Engineer: The target is a putative integron gene cassette protein from bacteria: MPAVSVQITRYVDDHFPGFVECVIVDALGATHTFVEKVPVVSAESLSAASTYPCSGEIECEICREWQDAEGLAFSNVRIESPWGVESTSGEAEFTVSSSQLRHAGPCV

The starting binder is a nanobody: QVQLQESGGGLVQAGGSLRLSCAASGSTFSIDAMGWYRQAPGKEREFVAGIYKGGNTEYADSVKGRFTISRDNDTVYLQMNSLKPEDTAVYYCAADDPLNRSRGGDMAYWGQGTQVTVSS

The predicted pose of the binder on its target:
């Protein structure tokens, strides 16, 4: 399953299951904020005592891939698949650099 | 649809041990978290212990060092040692899936509960 890299910025919930805030920076440099359950964004044990920021990822669907005139690779992704993830503003489709994806670009 | 069935509750003397079990059945492939909550008469339900599908665990401070949560496939266990009278409550098994985005311990699926009574 493809995944887009995120930065996990803080622990937001003292309950079980725990929630964290994380961000995606899109290809235009805009920041998109998410609040997600820990297992959606990380395989690591995270708590209020963990060190932030830290790396995570959100599984996504790759809808489109292309290169620009300089050969830089980009992808359009939908993150509501498979987990129903949306940004805090309700956005779920983003254009990112293909370098931000696990399973990005041509297969080797 | 997930169904949860608790077992292992009962009466025990203070300092004793019990092991609770929770069997999950139905569409269990998507469960990403399971745990135990408890509610004493006249009190709010409180978190006891939880386990994520990746194996990471969490415990309420009041039970750390005494209780151990574990998972074997679709069955979750709570080993309760050094029991105290204040552990007396109905213990509920709960499970969540990734599509439940509710916060504050509002889990998607709940068992019917099993009574644990610790006598002095």
């Amino acid at each position: 399953m493809p995944a887009v890299s995120v930065q996990i910025t803080r622990y937001v919930d003292d309950h079980f299951p725990g929630f964290v805030e994380c961000v995606i920076v899109d290809a235009l440099g805009a920041t998109h904020t998410f609040v997600e359950k820990v297992p959606v964004v990380s395989a690591e044990s995270l708590s209020a005592a963990s060190t932030y920021p830290c790396s995570g990822e959100i599984e996504c669907e790759i809808c489109r891939e292309w290169q620009d005139a300089e050969g830089l690779a980009f992808s359009n992704v939908r993150i509501e698949s498979p987990w129903g993830v949306e940004s805090t503003s309700g956005e779920a489709e983003f254009t990112v650099s293909s370098s931000q994806l696990r399973h990005a670009g041509p297969c080797v | 649809q997930v169904q949860l069935q608790e077992s292992g509750g009962g009466l025990v003397q203070a300092g004793g041990s019990l092991r609770l079990s929770c069997a999950a059945s139905g569409s269990t492939f998507s469960i990403d978290a399971m745990g135990w909550y408890r509610q004493a008469p006249g009190k709010e339900r409180e978190f006891v212990a939880g386990i994520y599908k990746g194996g990471n665990t969490e415990y309420a401070d009041s039970v750390k060092g005494r209780f151990t949560i574990s998972r074997d496939n679709d069955t979750v266990y709570l080993q309760m040692n050094s029991l105290k009278p204040e552990d007396t409550a109905v213990y509920y098994c709960a499970a969540d899936d990734p599509l439940n985005r509710s916060r504050g311990g509002d889990m998607a699926y709940w068992g019917q509960g099993t009574q644990v009574t610790v006598s002095s």

With residues numbered sequentially along each chain, how does it sit?

Analyst: Every structure and outcome here is predicted, and none is measured. The binder's Ala33, Tyr52 and Met107 gather around the target's Phe16 and Pro17, while its Asp32 and Asp96 form salt bridges with target Lys37. In CDR3, Pro98 and Leu99 rest on target Trp83, and Arg101 and Arg103 pair with target Glu36 and Asp13, respectively.

Engineer: Does Gly105Leu, in CDR3, improve binding to the target?

Analyst: No, predicted binding is worse. The glycine only grazes target His15 and Phe16, and with leucine the binder has no reliable pose. A bulky hydrophobic group may not fit there.

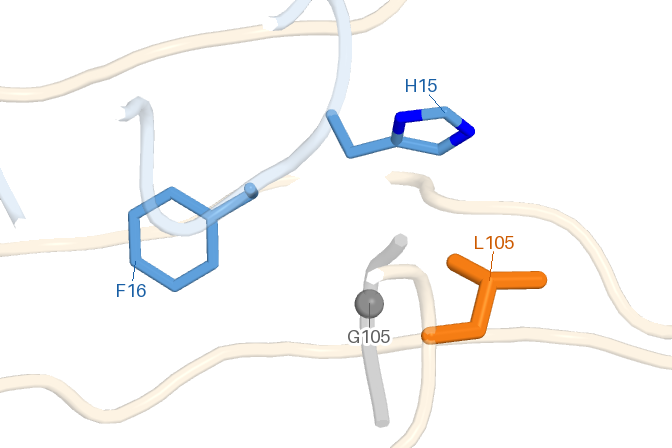
Gly105Leu overlaid on the starting pose, with the old residue gray, the new orange, and target His15 and Phe16 blue. Throughout, dashed lines are the polar contacts of just the one model drawn; the text counts only contacts that most of the models share.

Engineer: How does Asp96Trp, also in CDR3, change affinity?

Analyst: It is predicted to lower it sharply. Aspartate lies against target Pro17 and pairs with Lys37, whereas the tryptophan design cannot be placed with confidence. Lost charge, added bulk or both could be responsible.

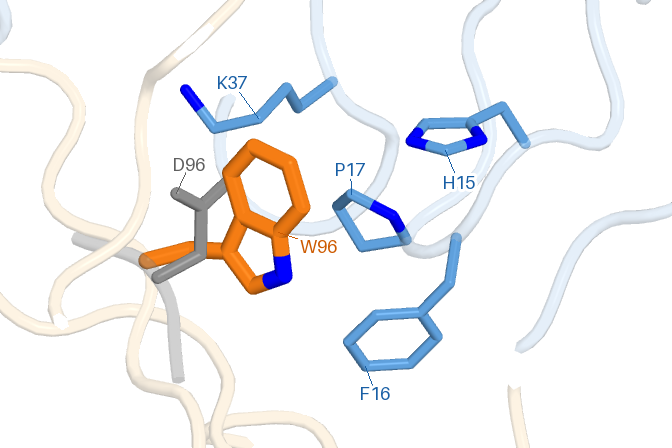
Asp96Trp with target His15, Phe16, Pro17 and Lys37.

Engineer: Does Gly54Tyr, in CDR2, weaken or strengthen the binder's grip?

Analyst: It strengthens the modelled grip, and this design becomes the running best. Glycine has no steady contact, but tyrosine reaches target Pro39, Ser42 and Ala43, probably covering unused surface. Binder Ser30 also gains packing against target Trp83, and binder Asp32 against target Lys37.

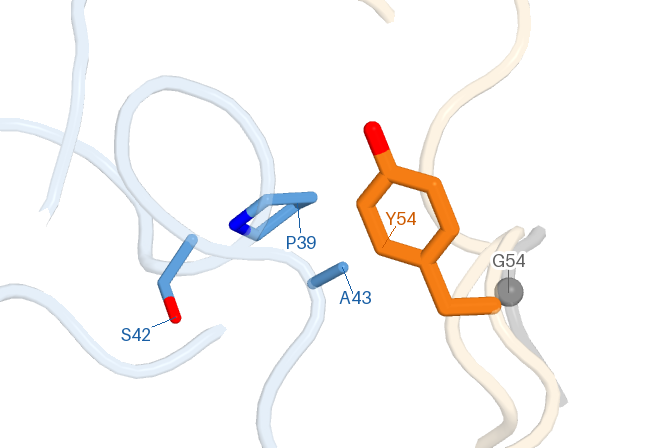
Gly54Tyr with target Pro39, Ser42 and Ala43.

Engineer: Does Glu58Arg, in CDR2, improve binding?

Analyst: No, it is predicted to be roughly neutral, so glutamate stays. Both residues lean on target Phe16, and arginine adds bonds to target Tyr11 and Asp14, including a salt bridge. Losses elsewhere, such as binder Met107's contact with target Pro17, may offset that.

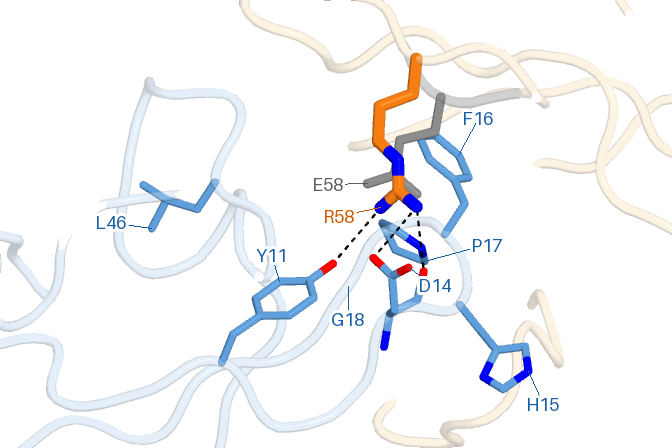
Glu58Arg with target residues including Tyr11, Asp14 and Phe16.

Engineer: How does Arg103Gly, in CDR3, affect affinity?

Analyst: Computed affinity falls. Arginine pairs with target Asp13 and lies along Phe19 and Val35, while glycine scarcely reaches Asp13 and Phe19. Both the charge and the long side chain seem useful.

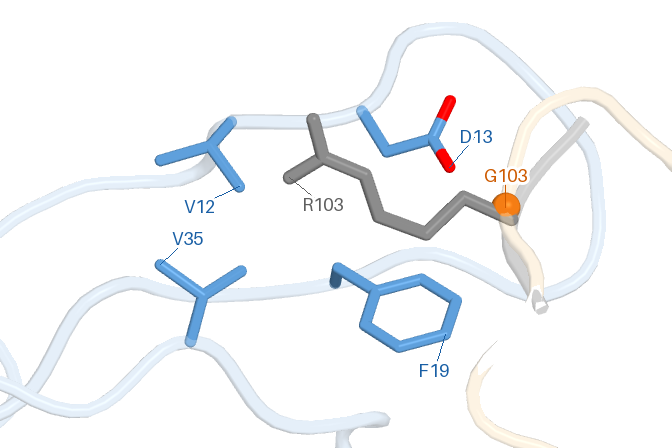
Arg103Gly with target Val12, Asp13, Phe19 and Val35.

Engineer: Does Gly105Phe, in CDR3, loosen or tighten the grip?

Analyst: It loosens the predicted grip greatly. Glycine's light touch on target His15 and Phe16 gives way to an uncertain pose. As with leucine, crowding is a plausible cause.

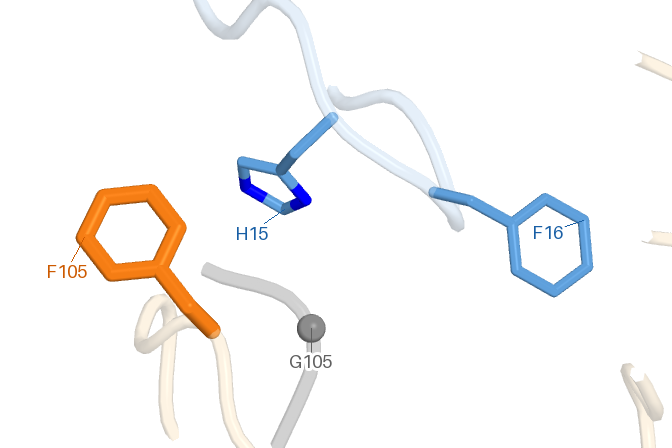
Gly105Phe with target His15 and Phe16.

Engineer: Does Arg103Tyr, in CDR3, make binding better?

Analyst: No, modelled binding is worse. Tyrosine packs against target Asp13 and Phe19 but loses arginine's salt bridge and its contact with target Val35. New backbone hydrogen bonds elsewhere apparently do not compensate.

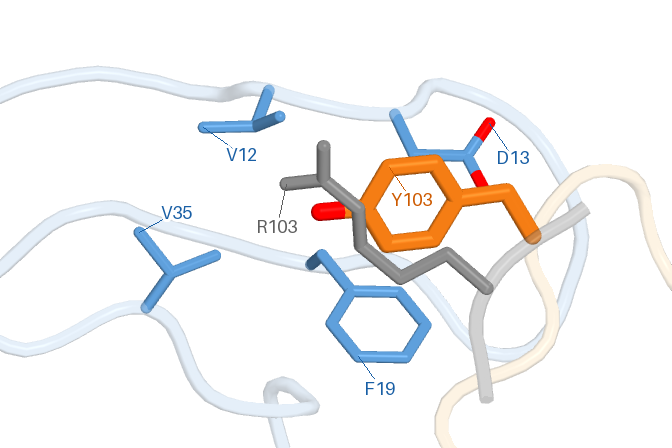
Arg103Tyr with target Val12, Asp13, Phe19 and Val35.

Engineer: What does Met107Ile, in CDR3, do to affinity?

Analyst: Expected affinity drops steeply. Methionine fits against target Phe16 and Pro17, while isoleucine yields no trustworthy pose. Both are hydrophobic, so shape probably matters: isoleucine is shorter and branches near the backbone.

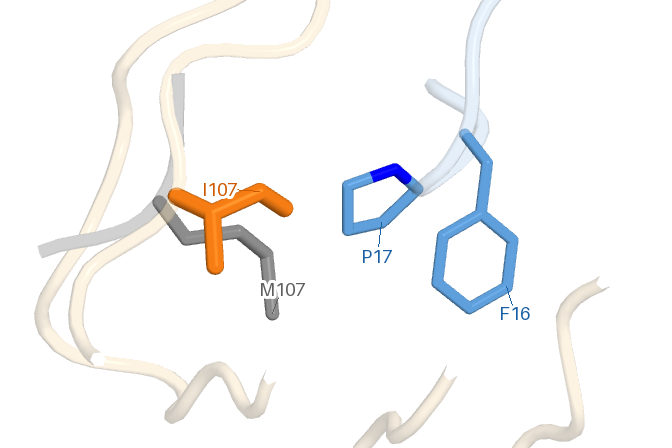
Met107Ile with target Phe16 and Pro17.

Engineer: Is the grip weaker or stronger with Pro98Met, in CDR3?

Analyst: It is predicted to be stronger, and Met98 joins Tyr54 in the running best. Proline contacts target Trp83. Methionine keeps that contact and extends to target Val40, probably filling this hydrophobic patch more fully.

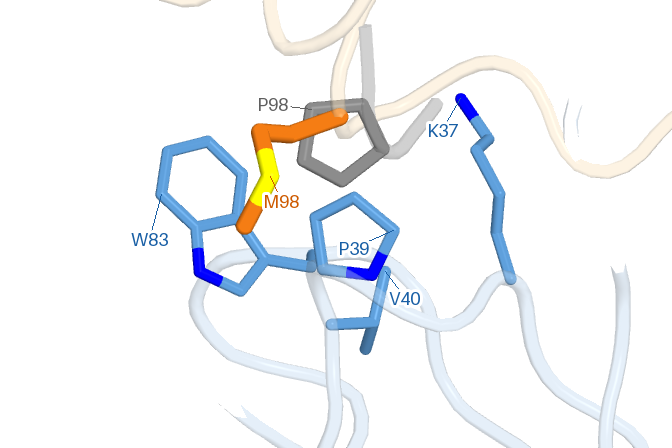
Pro98Met with target Lys37, Pro39, Val40 and Trp83.

Engineer: Does Tyr52Thr, in CDR2, improve binding?

Analyst: Yes, predicted binding improves, and the change is carried forward. Tyrosine contacts target Phe16, Pro17, Pro39 and the Gly18 backbone, whereas threonine keeps only Phe16. Some other contacts also disappear, but binder Asn56 gains hydrogen bonds to the backbone of target Ala43 and Glu44. The smaller residue may let CDR2 settle better, though the contacts alone do not explain the gain.

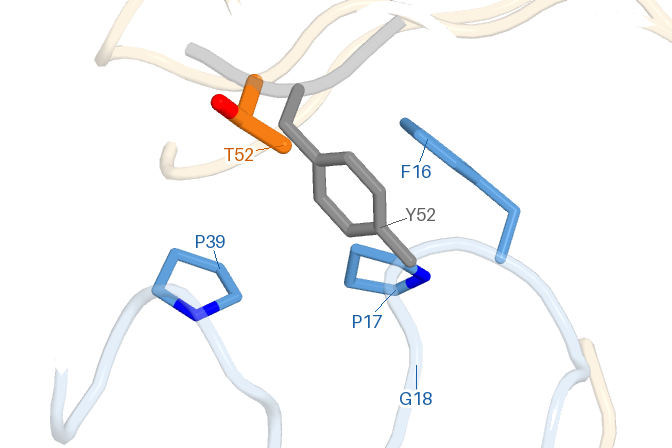
Tyr52Thr with target Phe16, Pro17, Gly18 and Pro39.

Engineer: How does Ile51Met, next door, change affinity?

Analyst: It is expected to leave it about the same, so isoleucine stays. Either side chain merely brushes target Phe16, which suggests little direct role at the interface.

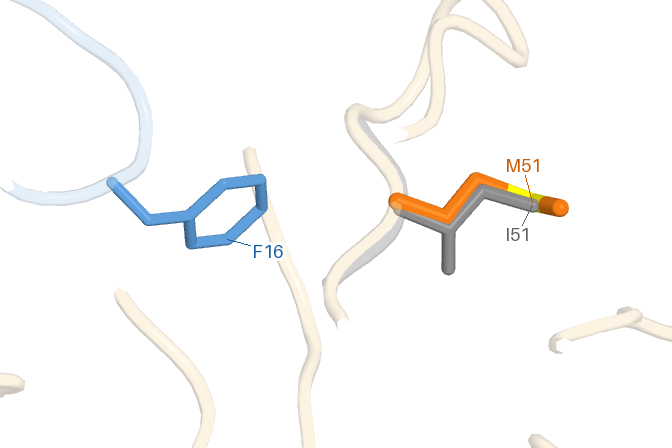
Ile51Met with target Phe16.

Engineer: Does Tyr54Trp, in CDR2, weaken or strengthen the grip?

Analyst: Neither, the modelled grip is essentially unchanged, and tyrosine stays. Tryptophan retains packing against target Pro39 and Ala43 and hydrogen-bonds to the backbone of Pro39 and Ser42. Either ring seems to cover this patch adequately.

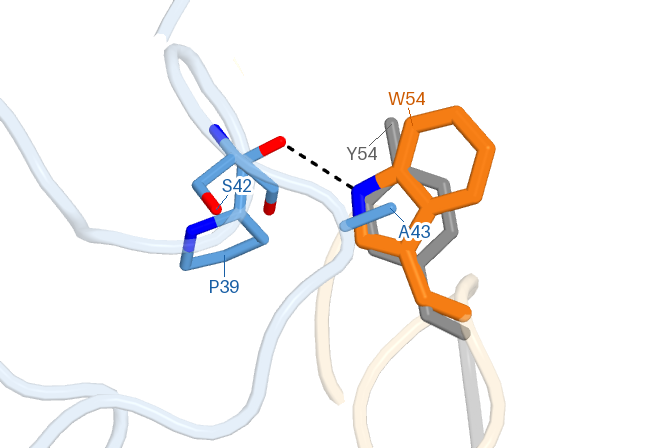
Tyr54Trp with target Pro39, Ser42 and Ala43.

Engineer: Does Gly105Asp, in CDR3, help binding?

Analyst: No, it is roughly neutral in the predictions and is not kept. Like glycine, aspartate only skims target His15, while binder Arg103 regains a lapsed salt bridge with target Asp13. Position 105 may tolerate a small polar residue better than a large hydrophobic one, although the running best has changed since the leucine and phenylalanine designs.

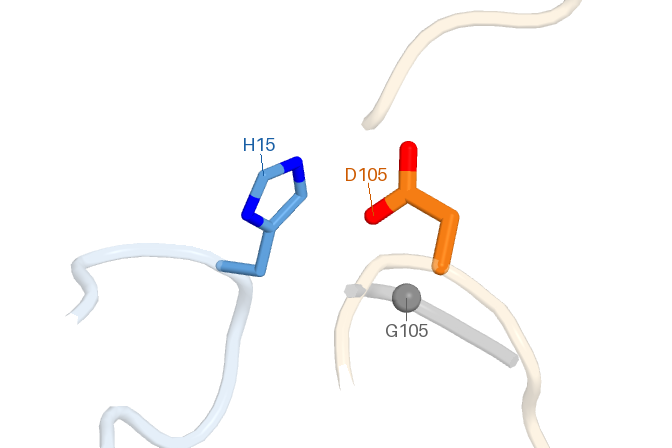
Gly105Asp with target His15.

Engineer: How does Asp32Glu, in CDR1, alter affinity?

Analyst: It lowers predicted affinity greatly. The salt bridge with target Lys37 survives, but this residue's packing against target Pro39 is lost. The extra methylene may spoil a close fit, though the contacts hardly account for so large a drop.

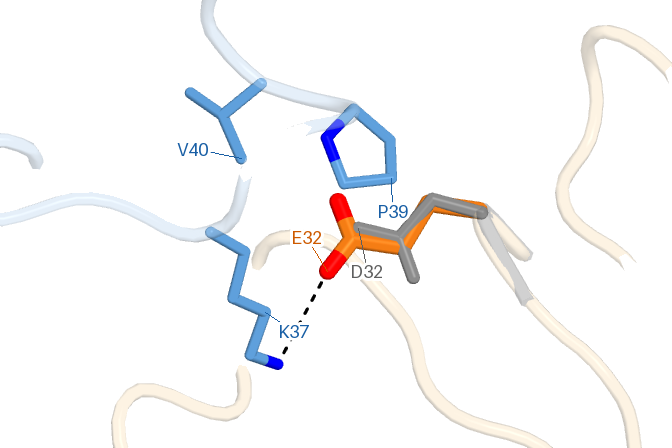
Asp32Glu with target Lys37, Pro39 and Val40.

Engineer: Does Phe29Tyr, in CDR1, loosen or tighten the grip?

Analyst: Neither, the computed grip is about the same, so phenylalanine stays. Tyrosine turns a glancing contact with target Trp83 into packing, apparently too little to matter.

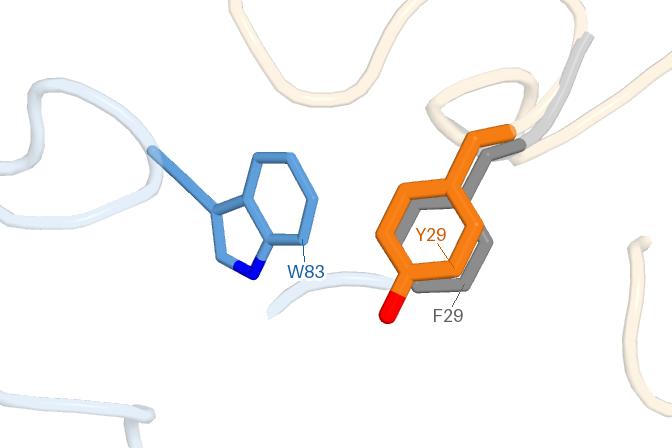
Phe29Tyr with target Trp83.

Engineer: Does Met98Phe, in CDR3, improve binding?

Analyst: No, it makes predicted binding worse. Phenylalanine keeps methionine's contacts with target Val40 and Trp83 and adds Pro39, so contacts do not explain the loss. A rigid ring may fit less comfortably than a flexible chain.

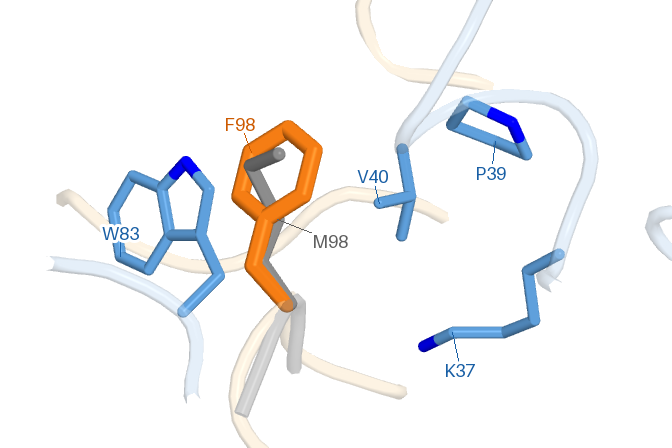
Met98Phe with target Lys37, Pro39, Val40 and Trp83.

Engineer: Which design is best overall?

Analyst: The one combining Gly54Tyr, Pro98Met and Tyr52Thr. It is predicted to bind far better than the start, with a confidently modelled interface.

Its sequence is: QVQLQESGGGLVQAGGSLRLSCAASGSTFSIDAMGWYRQAPGKEREFVAGITKYGNTEYADSVKGRFTISRDNDTVYLQMNSLKPEDTAVYYCAADDMLNRSRGGDMAYWGQGTQVTVSS

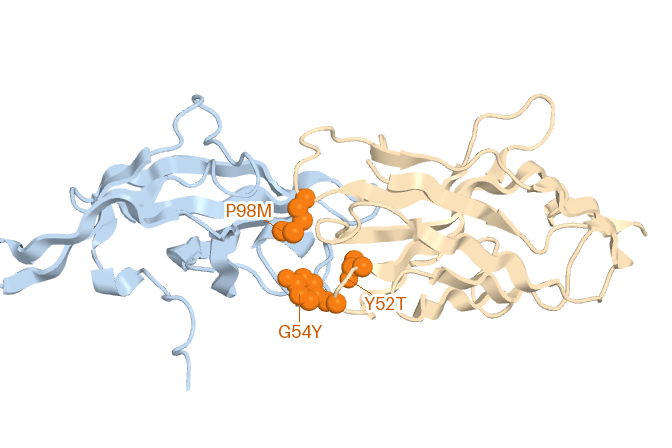
The final complex, with the target pale blue, the binder pale orange, and binder Thr52, Tyr54 and Met98 side chains as orange spheres.

Engineer: What does this target want from a binder?

Analyst: The predictions favor packing around target Phe16, supplied by binder Ala33, Phe47, Glu58, a small Thr52 and an unbranched Met107. Target Lys37 suits aspartates at binder positions 32 and 96. An aromatic ring at binder position 54 covers target Pro39 and Ala43, and methionine at 98 spans target Val40 and Trp83. Arginine is preferred at binder position 103, against target Phe19 and Val35, although its salt bridge comes and goes.

In the binder, the predictions argue against large hydrophobic residues at 105, tryptophan at 96, isoleucine at 107, glutamate at 32, phenylalanine at 98, and glycine or tyrosine at 103. Fit appears to matter more than added contacts, and even a chemically conservative change can be costly.